The target is an acyl-CoA synthetase from Vibrio.

Target sequence: MKKVITLAAALLLSTSALAATQYKDVSTNQTARYLTDAVSTQAEAEALATTFVSELEEKSNFELSQQLPTPHLRMDKRSMEVTDTELSVVTEEADDGSVNYRAVVDVDYSYKYRSSKG

Starting binder sequence: HFANNDDDGDDGGYGLPISLLKIRDKLLAYKDIYYDHSDAKGKKARKMAYALAIKLRKAFIKYVKKNPGIWSDEFIATFLAELDEAIAELA

A model of the two together, with the target as the first chain:
């Protein structure tokens, strides 16, 4: 939290709102899960997921805030970080015996936010 | 194609849409001005931030109603609690 600083009156600034002594930067770790569309081959599913991960890694912190759930109002956007991605493929079988594939991407991410205490 | 095909809403899987993020960012910018200035500029910023916090709350609730299951109950509760705290600070 920024404070207006004066050499002669720093005490007054340190006692304003008093929230500064009770605010903490809190790190949080979150996971989001994404599924691709169903496709006809495993290779296609993996390609969709690989593309998704590549694009995710190129996103700005603002774009990551649009992609990933960030419920904390006072989040520090510059602290946003994707910490891990895990790719797997699942199959779906229709009654007619056809097989579809979806890739699952689990995204672990972290950010800091300013907590006003409990 | 990367639309979230969530697990029936338990995970949410989506971040905030750009319209809500823009309101949030503007709100937080005015809050910073309010904290940095004790003069008329700061008082005006507080009023602007308060109005934006109310607007964001209404827009968020409307978005949740239009998009059931997009976010988990925990996500919704957390966002509203944080926003209500900000509203109380700015009132």
């Amino acid at each position: 939290m920024k404070k207006v600083i004066t050499l002669a009156a720093a005490l007054l600034l340190s006692t304003s709102a008093l929230a500064a002594t009770q605010y903490k930067d809190v790190s949080t770790n979150q996971t989001a899960r994404y599924l691709t569309d169903a496709v006809s081959t495993q290779a296609e599913a993996e390609a969709l997921a690989t593309t998704f991960v590549s694009e995710l890694e190129e996103k700005s912190n603002f774009e990551l805030s649009q992609q990933l759930p960030t419920p904390h109002l006072r989040m520090d956007k510059r602290s946003m970080e994707v910490t891990d991605t895990e790719l797997s493929v699942v199959t779906e079988e229709a009654d007619d015996g056809s097989v579809n594939y979806r890739a699952v991407v689990d995204v672990d991410y972290s950010y800091k936010y300013r907590s006003s205490k409990g | 194609h990367f639309a979230n095909n969530d697990d029936d809403g338990d995970d949410g899987g989506y971040g905030l849409p750009i319209s809500l993020l823009k309101i949030r960012d503007k709100l937080l910018a005015y809050k910073d001005i309010y904290y940095d200035h004790s003069d008329a500029k700061g008082k005006k910023a507080r009023k602007m931030a308060y109005a934006l916090a109310i607007k964001l709350r209404k827009a968020f609730i409307k978005y949740v109603k239009k998009n059931p299951g997009i976010w988990s109950d925990e996500f919704i509760a957390t966002f509203l609690a944080e926003l209500d705290e900000a509203i109380a600070e700015l009132a």

Every structure and binding outcome here is a computer prediction, and none has been measured in an experiment.

The starting binder is our first reference, the best design so far, against which each step is judged. We begin with two replacements, A3I and T78L. The binder's loop residue A3 grazes target L35, while its T78, in helix 3, rests on target P71 and H72. Does predicted binding go up, go down or stay flat?

Down. The variant cannot be placed on the target with confidence, and the effects of the two replacements cannot be separated. Neither is kept.

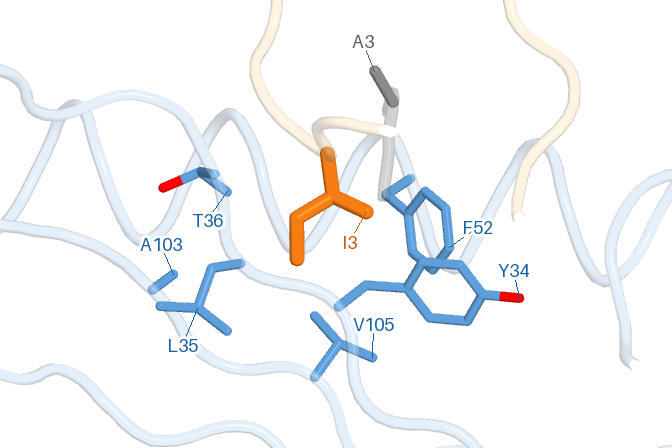
A3I laid onto the reference pose near target Y34, L35, T36 and F52, with the old side chain gray, the new one orange and the target's residues blue. Dashes in these pictures mark polar contacts in a single prediction; the discussion ignores those that don't recur across predictions.

In helix 1, binder R24 lies against target L73, close to the like charge of target K77. Is predicted binding lower or higher after R24V?

Much lower, with no reliable pose. Valine removes the possible repulsion, but it is probably too short to replace the contact made by arginine's long side chain.

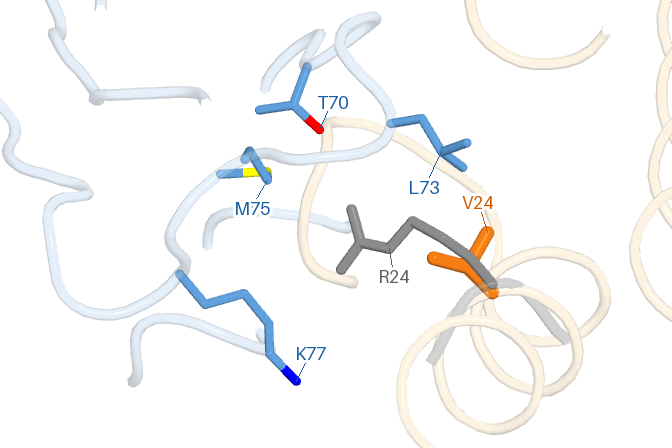
R24V laid onto the reference pose, with target T70, L73, M75 and K77.

Next door, binder D25 forms a salt bridge with target K77. What is the expected affinity change for the D25L variant?

A decrease. No dependable pose emerges, but leucine cannot pair with a lysine's charge, so losing the salt bridge is the likely cost.

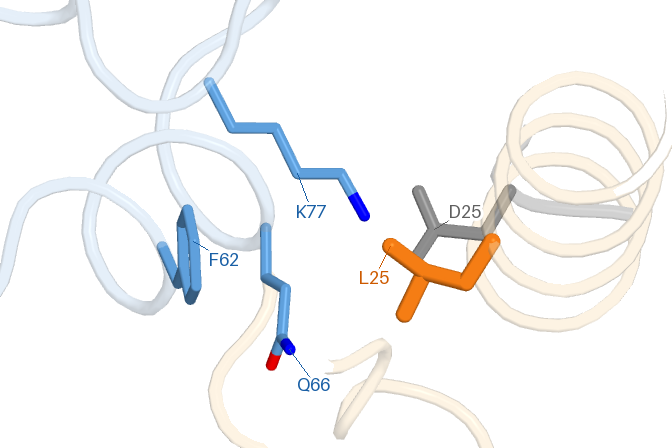
D25L beside target F62, Q66 and K77.

The ring of binder F79, in helix 3, sits against target P71. Up, down or flat: where does modelled binding go after F79N?

Sharply down, and the binder's placement becomes uncertain. Aromatic rings stack well on proline, and a small polar asparagine is presumably a poor substitute.

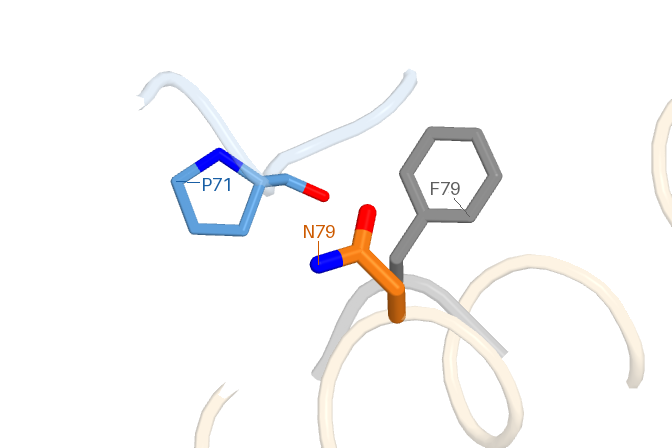
F79N laid onto the reference pose next to target P71.

Back in helix 1, binder L28 makes a hydrophobic contact with target L73. Is computed binding lower or higher after L28Y?

Lower. There is no trustworthy structure to inspect, though the larger, stiffer tyrosine may fit poorly where the two leucines meet.

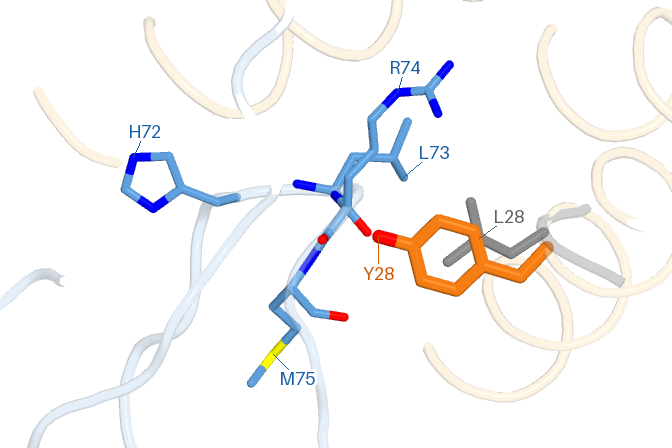
L28Y laid onto the reference pose, with target H72, L73, R74 and M75.

This step pairs Y14F with F75W. The binder's loop residue Y14 skims target Q67, L68 and P69, and its F75, in helix 3, covers target P69, T70 and P71. What change in affinity is expected?

A large decrease, with no settled pose. Tryptophan's added bulk seems a likelier cause than the loss of a hydroxyl from a lightly engaged residue, but neither replacement is tested alone.

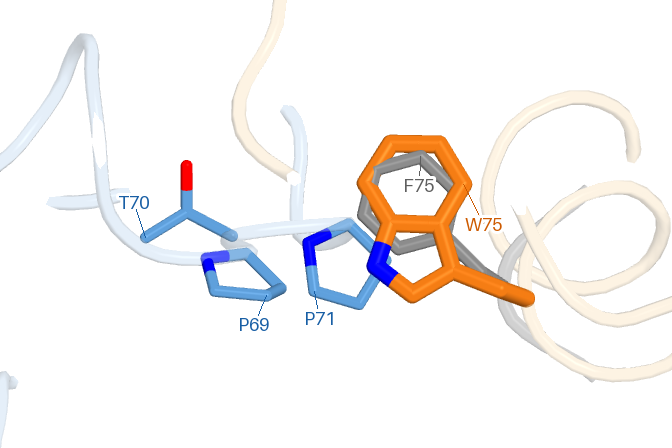
F75W beside target P69, T70 and P71.

Now take two loop replacements, N4S and Y14I. Binder N4 has no lasting contact with the target, and binder Y14 only brushes target Q67, L68 and P69. Is predicted binding up, down or flat?

Flat, so the starting design remains the reference. Binder S4 stays free and I14 brushes the same residues, while binder Y35 gains packing and a hydrogen bond with target Y23. Position 14 apparently needs no aromatic ring, which adds to the suspicion of F75W in the previous step.

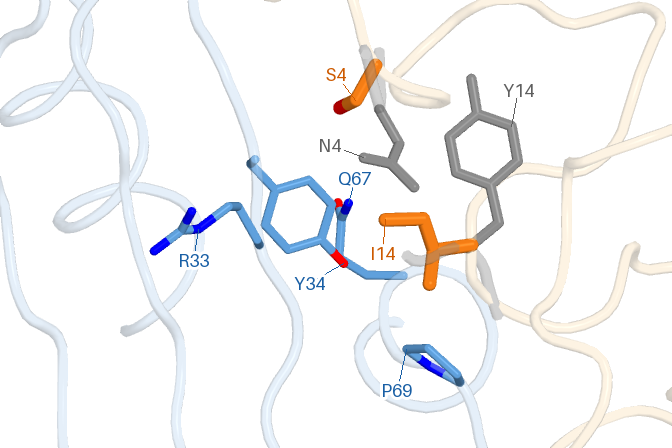
Y14I and N4S, with target R33, Y34, Q67 and P69.

Return to binder F79 and its contact with target P71. Is modelled binding lower or higher after F79T?

Far lower, again without a reliable pose. Threonine and asparagine differ in shape, yet both are costly, suggesting that this proline needs a broad nonpolar partner.

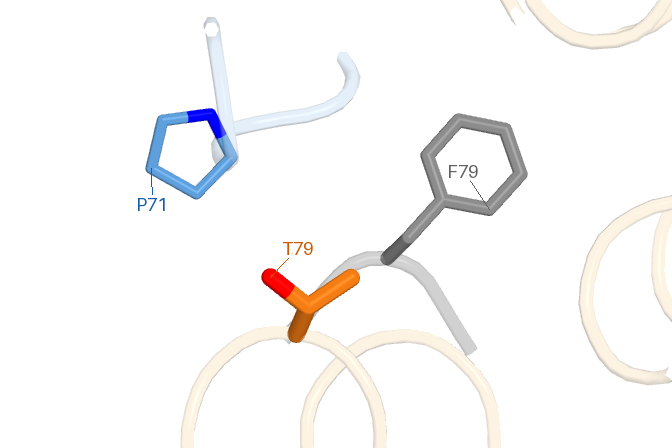
F79T next to target P71.

The binder's loop residue D11 lightly touches target R33, and its I18, in helix 1, leans on target F62. What is the expected affinity change with D11S and I18P together?

An increase, and this variant becomes the reference. Binder S11 hydrogen-bonds to the backbone of target T31, while P18 holds no steady contact. Elsewhere, binder N5 meets target R33, binder Y35 hydrogen-bonds to target Y23, and the salt bridge to target R74 passes from binder E89 to D32. Serine's new bond may help, and proline often suits the beginning of a helix, but the gain belongs to the pair.

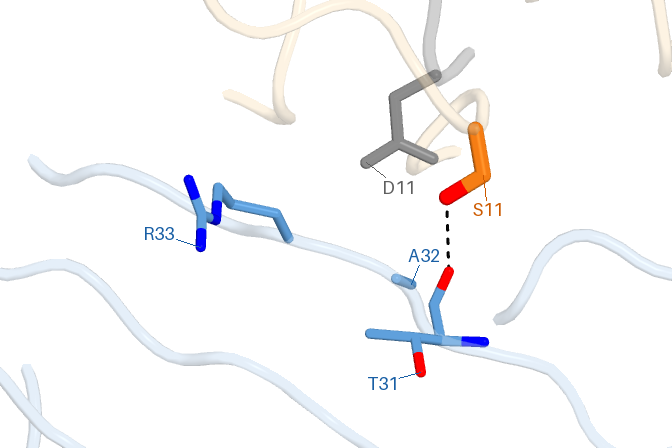
D11S beside target T31, A32 and R33.

In this reference, helix 1 of the binder has L27 just reaching target L73 and L28 resting on target R74. Does computed binding go up, go down or stay flat after L27F plus L28F?

Steeply down. The complex cannot be modelled confidently. Two adjacent rings may crowd this face of the helix, in keeping with the L28Y result, although either could be responsible.

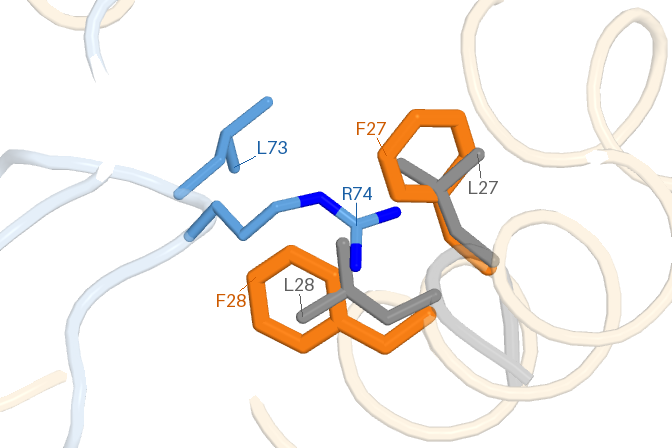
L28F and L27F laid onto the reference pose, with target L73 and R74.

Binder S11 hydrogen-bonds from its loop to the backbone of target T31. Is predicted binding lower or higher after S11Y?

Lower. Binder Y11 finds no lasting partner and the pose shifts, bringing binder L28 onto target L73 and taking binder N5 off target R33. Tyrosine also has a hydroxyl, but probably holds it too far out to make serine's bond.

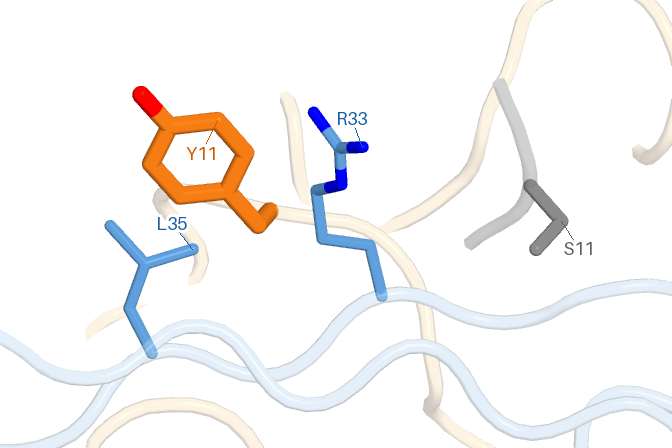
S11Y near target R33 and L35, with the old binder laid onto the new pose.

Consider N4I with Y35F. The binder's loop residue N4 now grazes target R33, and its Y35, in helix 1, both lies against and hydrogen-bonds to target Y23. How is affinity expected to change?

It decreases. Binder I4 makes no steady contact, F35 scarcely reaches target Y23, and binder S11 loses its bond to target T31. The missing tyrosine hydroxyl is a plausible cause, though N4I may contribute.

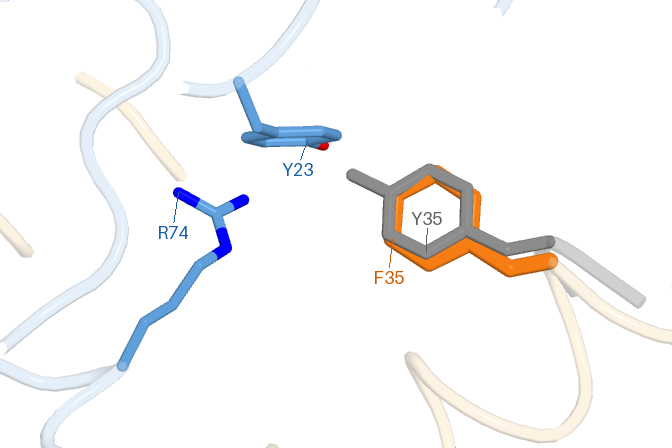
Y35F with target Y23 and R74.

A3I now appears on its own. In the current reference, binder A3 and target L35 share a hydrogen bond between their backbones. Up, down or flat: what happens to modelled binding?

Down. Binder I3 only brushes target L35 and D37, and the backbone bond is gone. The binder also loses the packing of N5 and the hydrogen bonds of S11 and Y35. A bulky branched side chain may keep this loop from lying close to the target's strand.

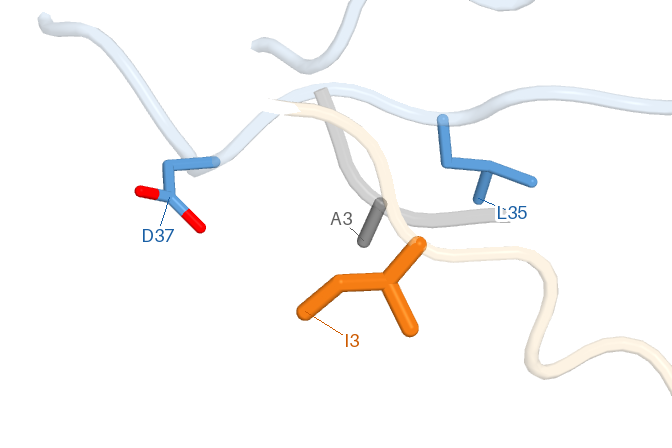
A3I beside target L35 and D37.

From helix 3, binder L83 nestles against target L73. Is computed binding lower or higher after L83F?

Much lower, and no convincing pose is found. Phenylalanine is also hydrophobic, so the trouble is probably its size or shape.

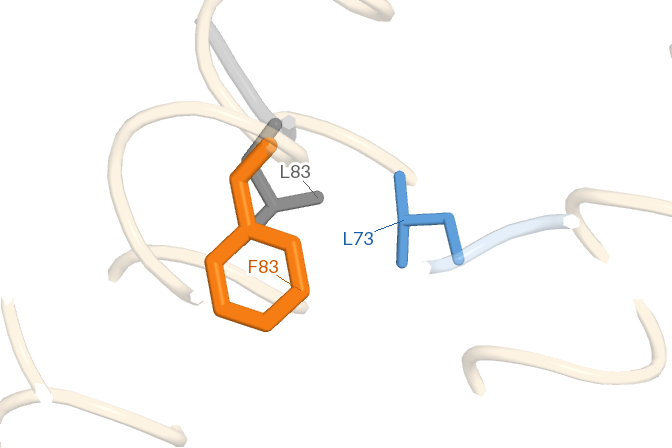
L83F laid onto the reference pose next to target L73.

Binder D25, in helix 1, still has its salt bridge to target K77. What is the expected affinity change for the D25Y variant?

A decrease. The tyrosine lies against target F62 and K77 in a shifted pose. Binder R24 bonds to the backbone of target T70, and binder L27 and L28 settle on target L73, but the binder's N5 and S11 contacts are lost. Together with D25L, this suggests that added packing does not repay the loss of the charge pair.

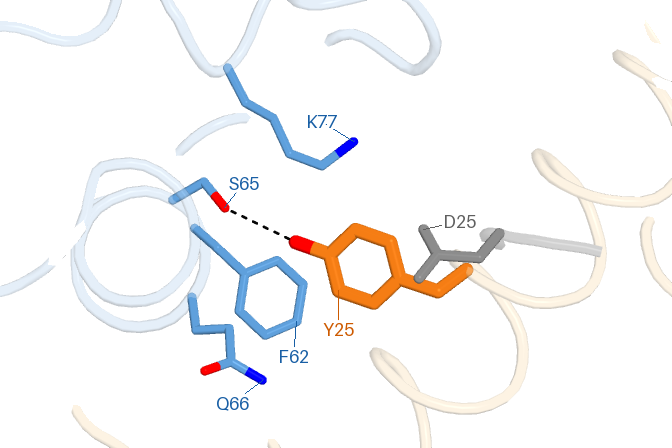
D25Y among target F62, S65, Q66 and K77.

Binder E85, in helix 3, touches target S116 and hydrogen-bonds to it. Is predicted binding up, down or flat after E85G?

Down. Glycine makes only a glancing contact with target K117, and the binder's distant A3, S11 and N5 lose their bonds or packing. Removing the bond to target S116 could explain the drop, as could glycine's tendency to loosen a helix.

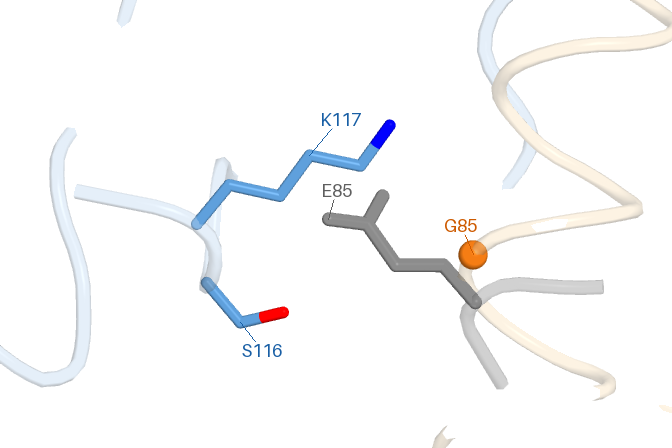
E85G with target S116 and K117.

In helix 1, binder L21 rests on target Q66. Is modelled binding lower or higher after L21Y?

Higher, and L21Y joins D11S and I18P in the reference. The tyrosine fits against target F62, S65, Q66 and K77, and hydrogen-bonds to target T70 and the backbone of S65. Binder P18 now meets target Q66, and binder R24 bonds to the backbones of target L73 and M75, although the binder's N5, S11 and G15 give up contacts. A ring with a polar tip seems well suited to this partly greasy, partly polar patch.

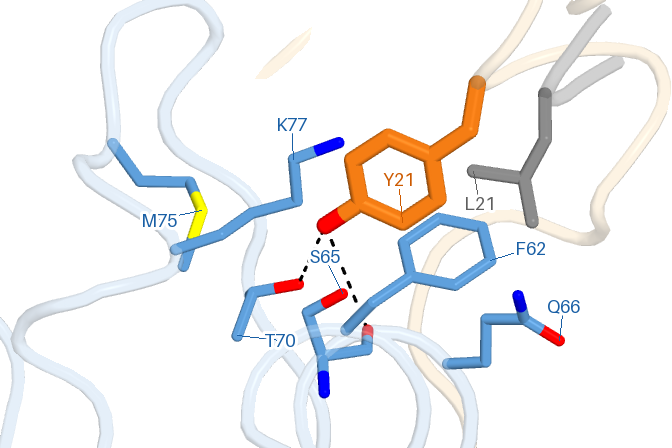
L21Y among target F62, S65, Q66, T70, M75 and K77.

Binder F75, in helix 3, lies across target P69, T70 and P71. What affinity change is expected for F75Q?

An increase, so this becomes the reference. Glutamine still touches both prolines, and adds hydrogen bonds to target Q30, Y109 and the backbone of T31. The pose shifts: binder G15 and L16 gain backbone bonds to target Q67 and Q66, while those from binder G13 and G15 to target Y34 and L68 disappear. Glutamine probably helps by satisfying polar groups that a phenyl ring cannot.

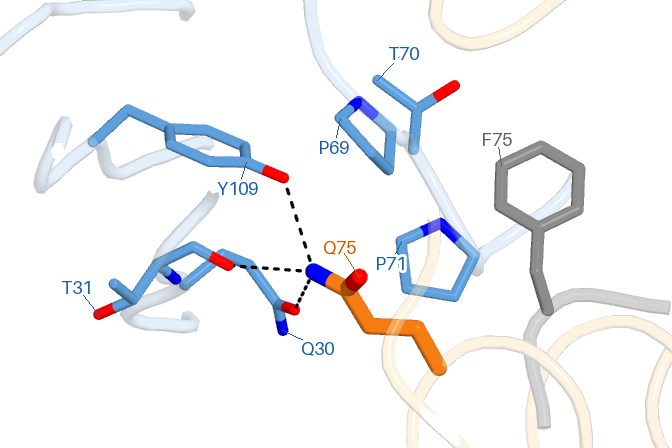
F75Q among target Q30, T31, P69, T70, P71 and Y109.

In helix 1 of this reference, binder R24 lies on target L73, near the positive charge of target K77. Does computed binding go up, go down or stay flat after R24Y?

Far down, so arginine stays. Tyrosine keeps the contact with target L73 and bonds to the backbone of target H72, and binder Y14 and I70 gain contacts too. However, binder L16 loses its bond to target Q66, and binder Y21 and L28 come away from target K77 and R74, respectively. These mixed changes do not readily explain so large a drop.

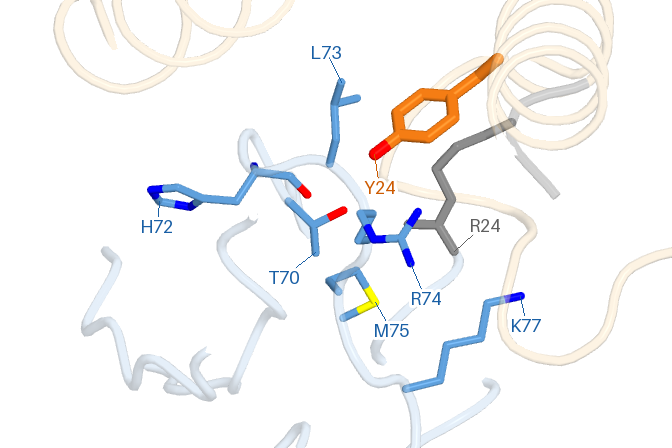
R24Y among target T70, H72, L73, R74, M75 and K77.

The best design overall carries D11S, I18P, L21Y and F75Q. It is predicted to bind far better than the start, and its interface is modelled with confidence.

Its sequence is: HFANNDDDGDSGGYGLPPSLYKIRDKLLAYKDIYYDHSDAKGKKARKMAYALAIKLRKAFIKYVKKNPGIWSDEQIATFLAELDEAIAELA

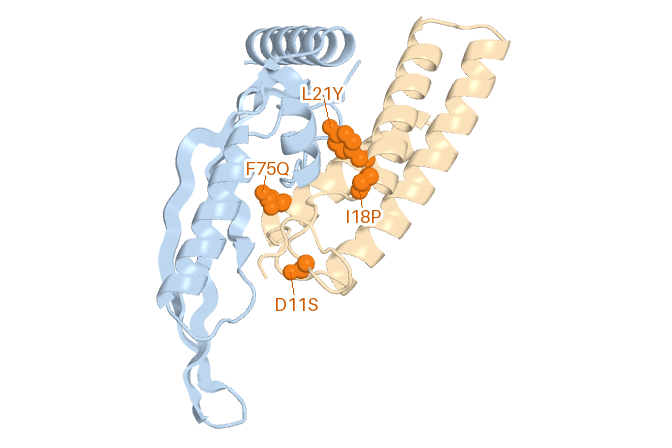
The whole final complex, with the target pale blue, the binder pale orange and the side chains that differ from the start as orange spheres.

What, then, does this target want? The predictions favor a close fit around its loop from P69 to R74. On the binder, that means an aromatic F79 against target P71, leucines at 28 and 83 against target L73, and arginine at 24 despite the nearby like charge. Binder W71, T78 and E82 also line this loop, though none is tested alone.

Around that core, the predictions favor side chains that both pack and offer polar groups. The binder's Y21 lies against target S65, Q66 and K77, and its Q75 bonds to target Q30, T31 and Y109. Acidic binder residues supply further links: D25 to target K77, E85 to target S116, and the untested D32 to target R74. The binder's long opening loop binds partly through its backbone, at G15 and L16, and does better with small residues than bulky ones at 3 and 11. Its S11 and P18 improve on the original residues as a pair, but the serine's hydrogen bond is absent from the final model.

The predictions disfavor small polar residues at binder position 79, aromatic rings in place of leucine at 28 or 83, valine or tyrosine at 24, loss of the negative charge at 25, and glycine at 85. Making a side chain larger or greasier is no dependable route to better predicted binding here, and the single replacements that help both add hydrogen bonds while preserving packing.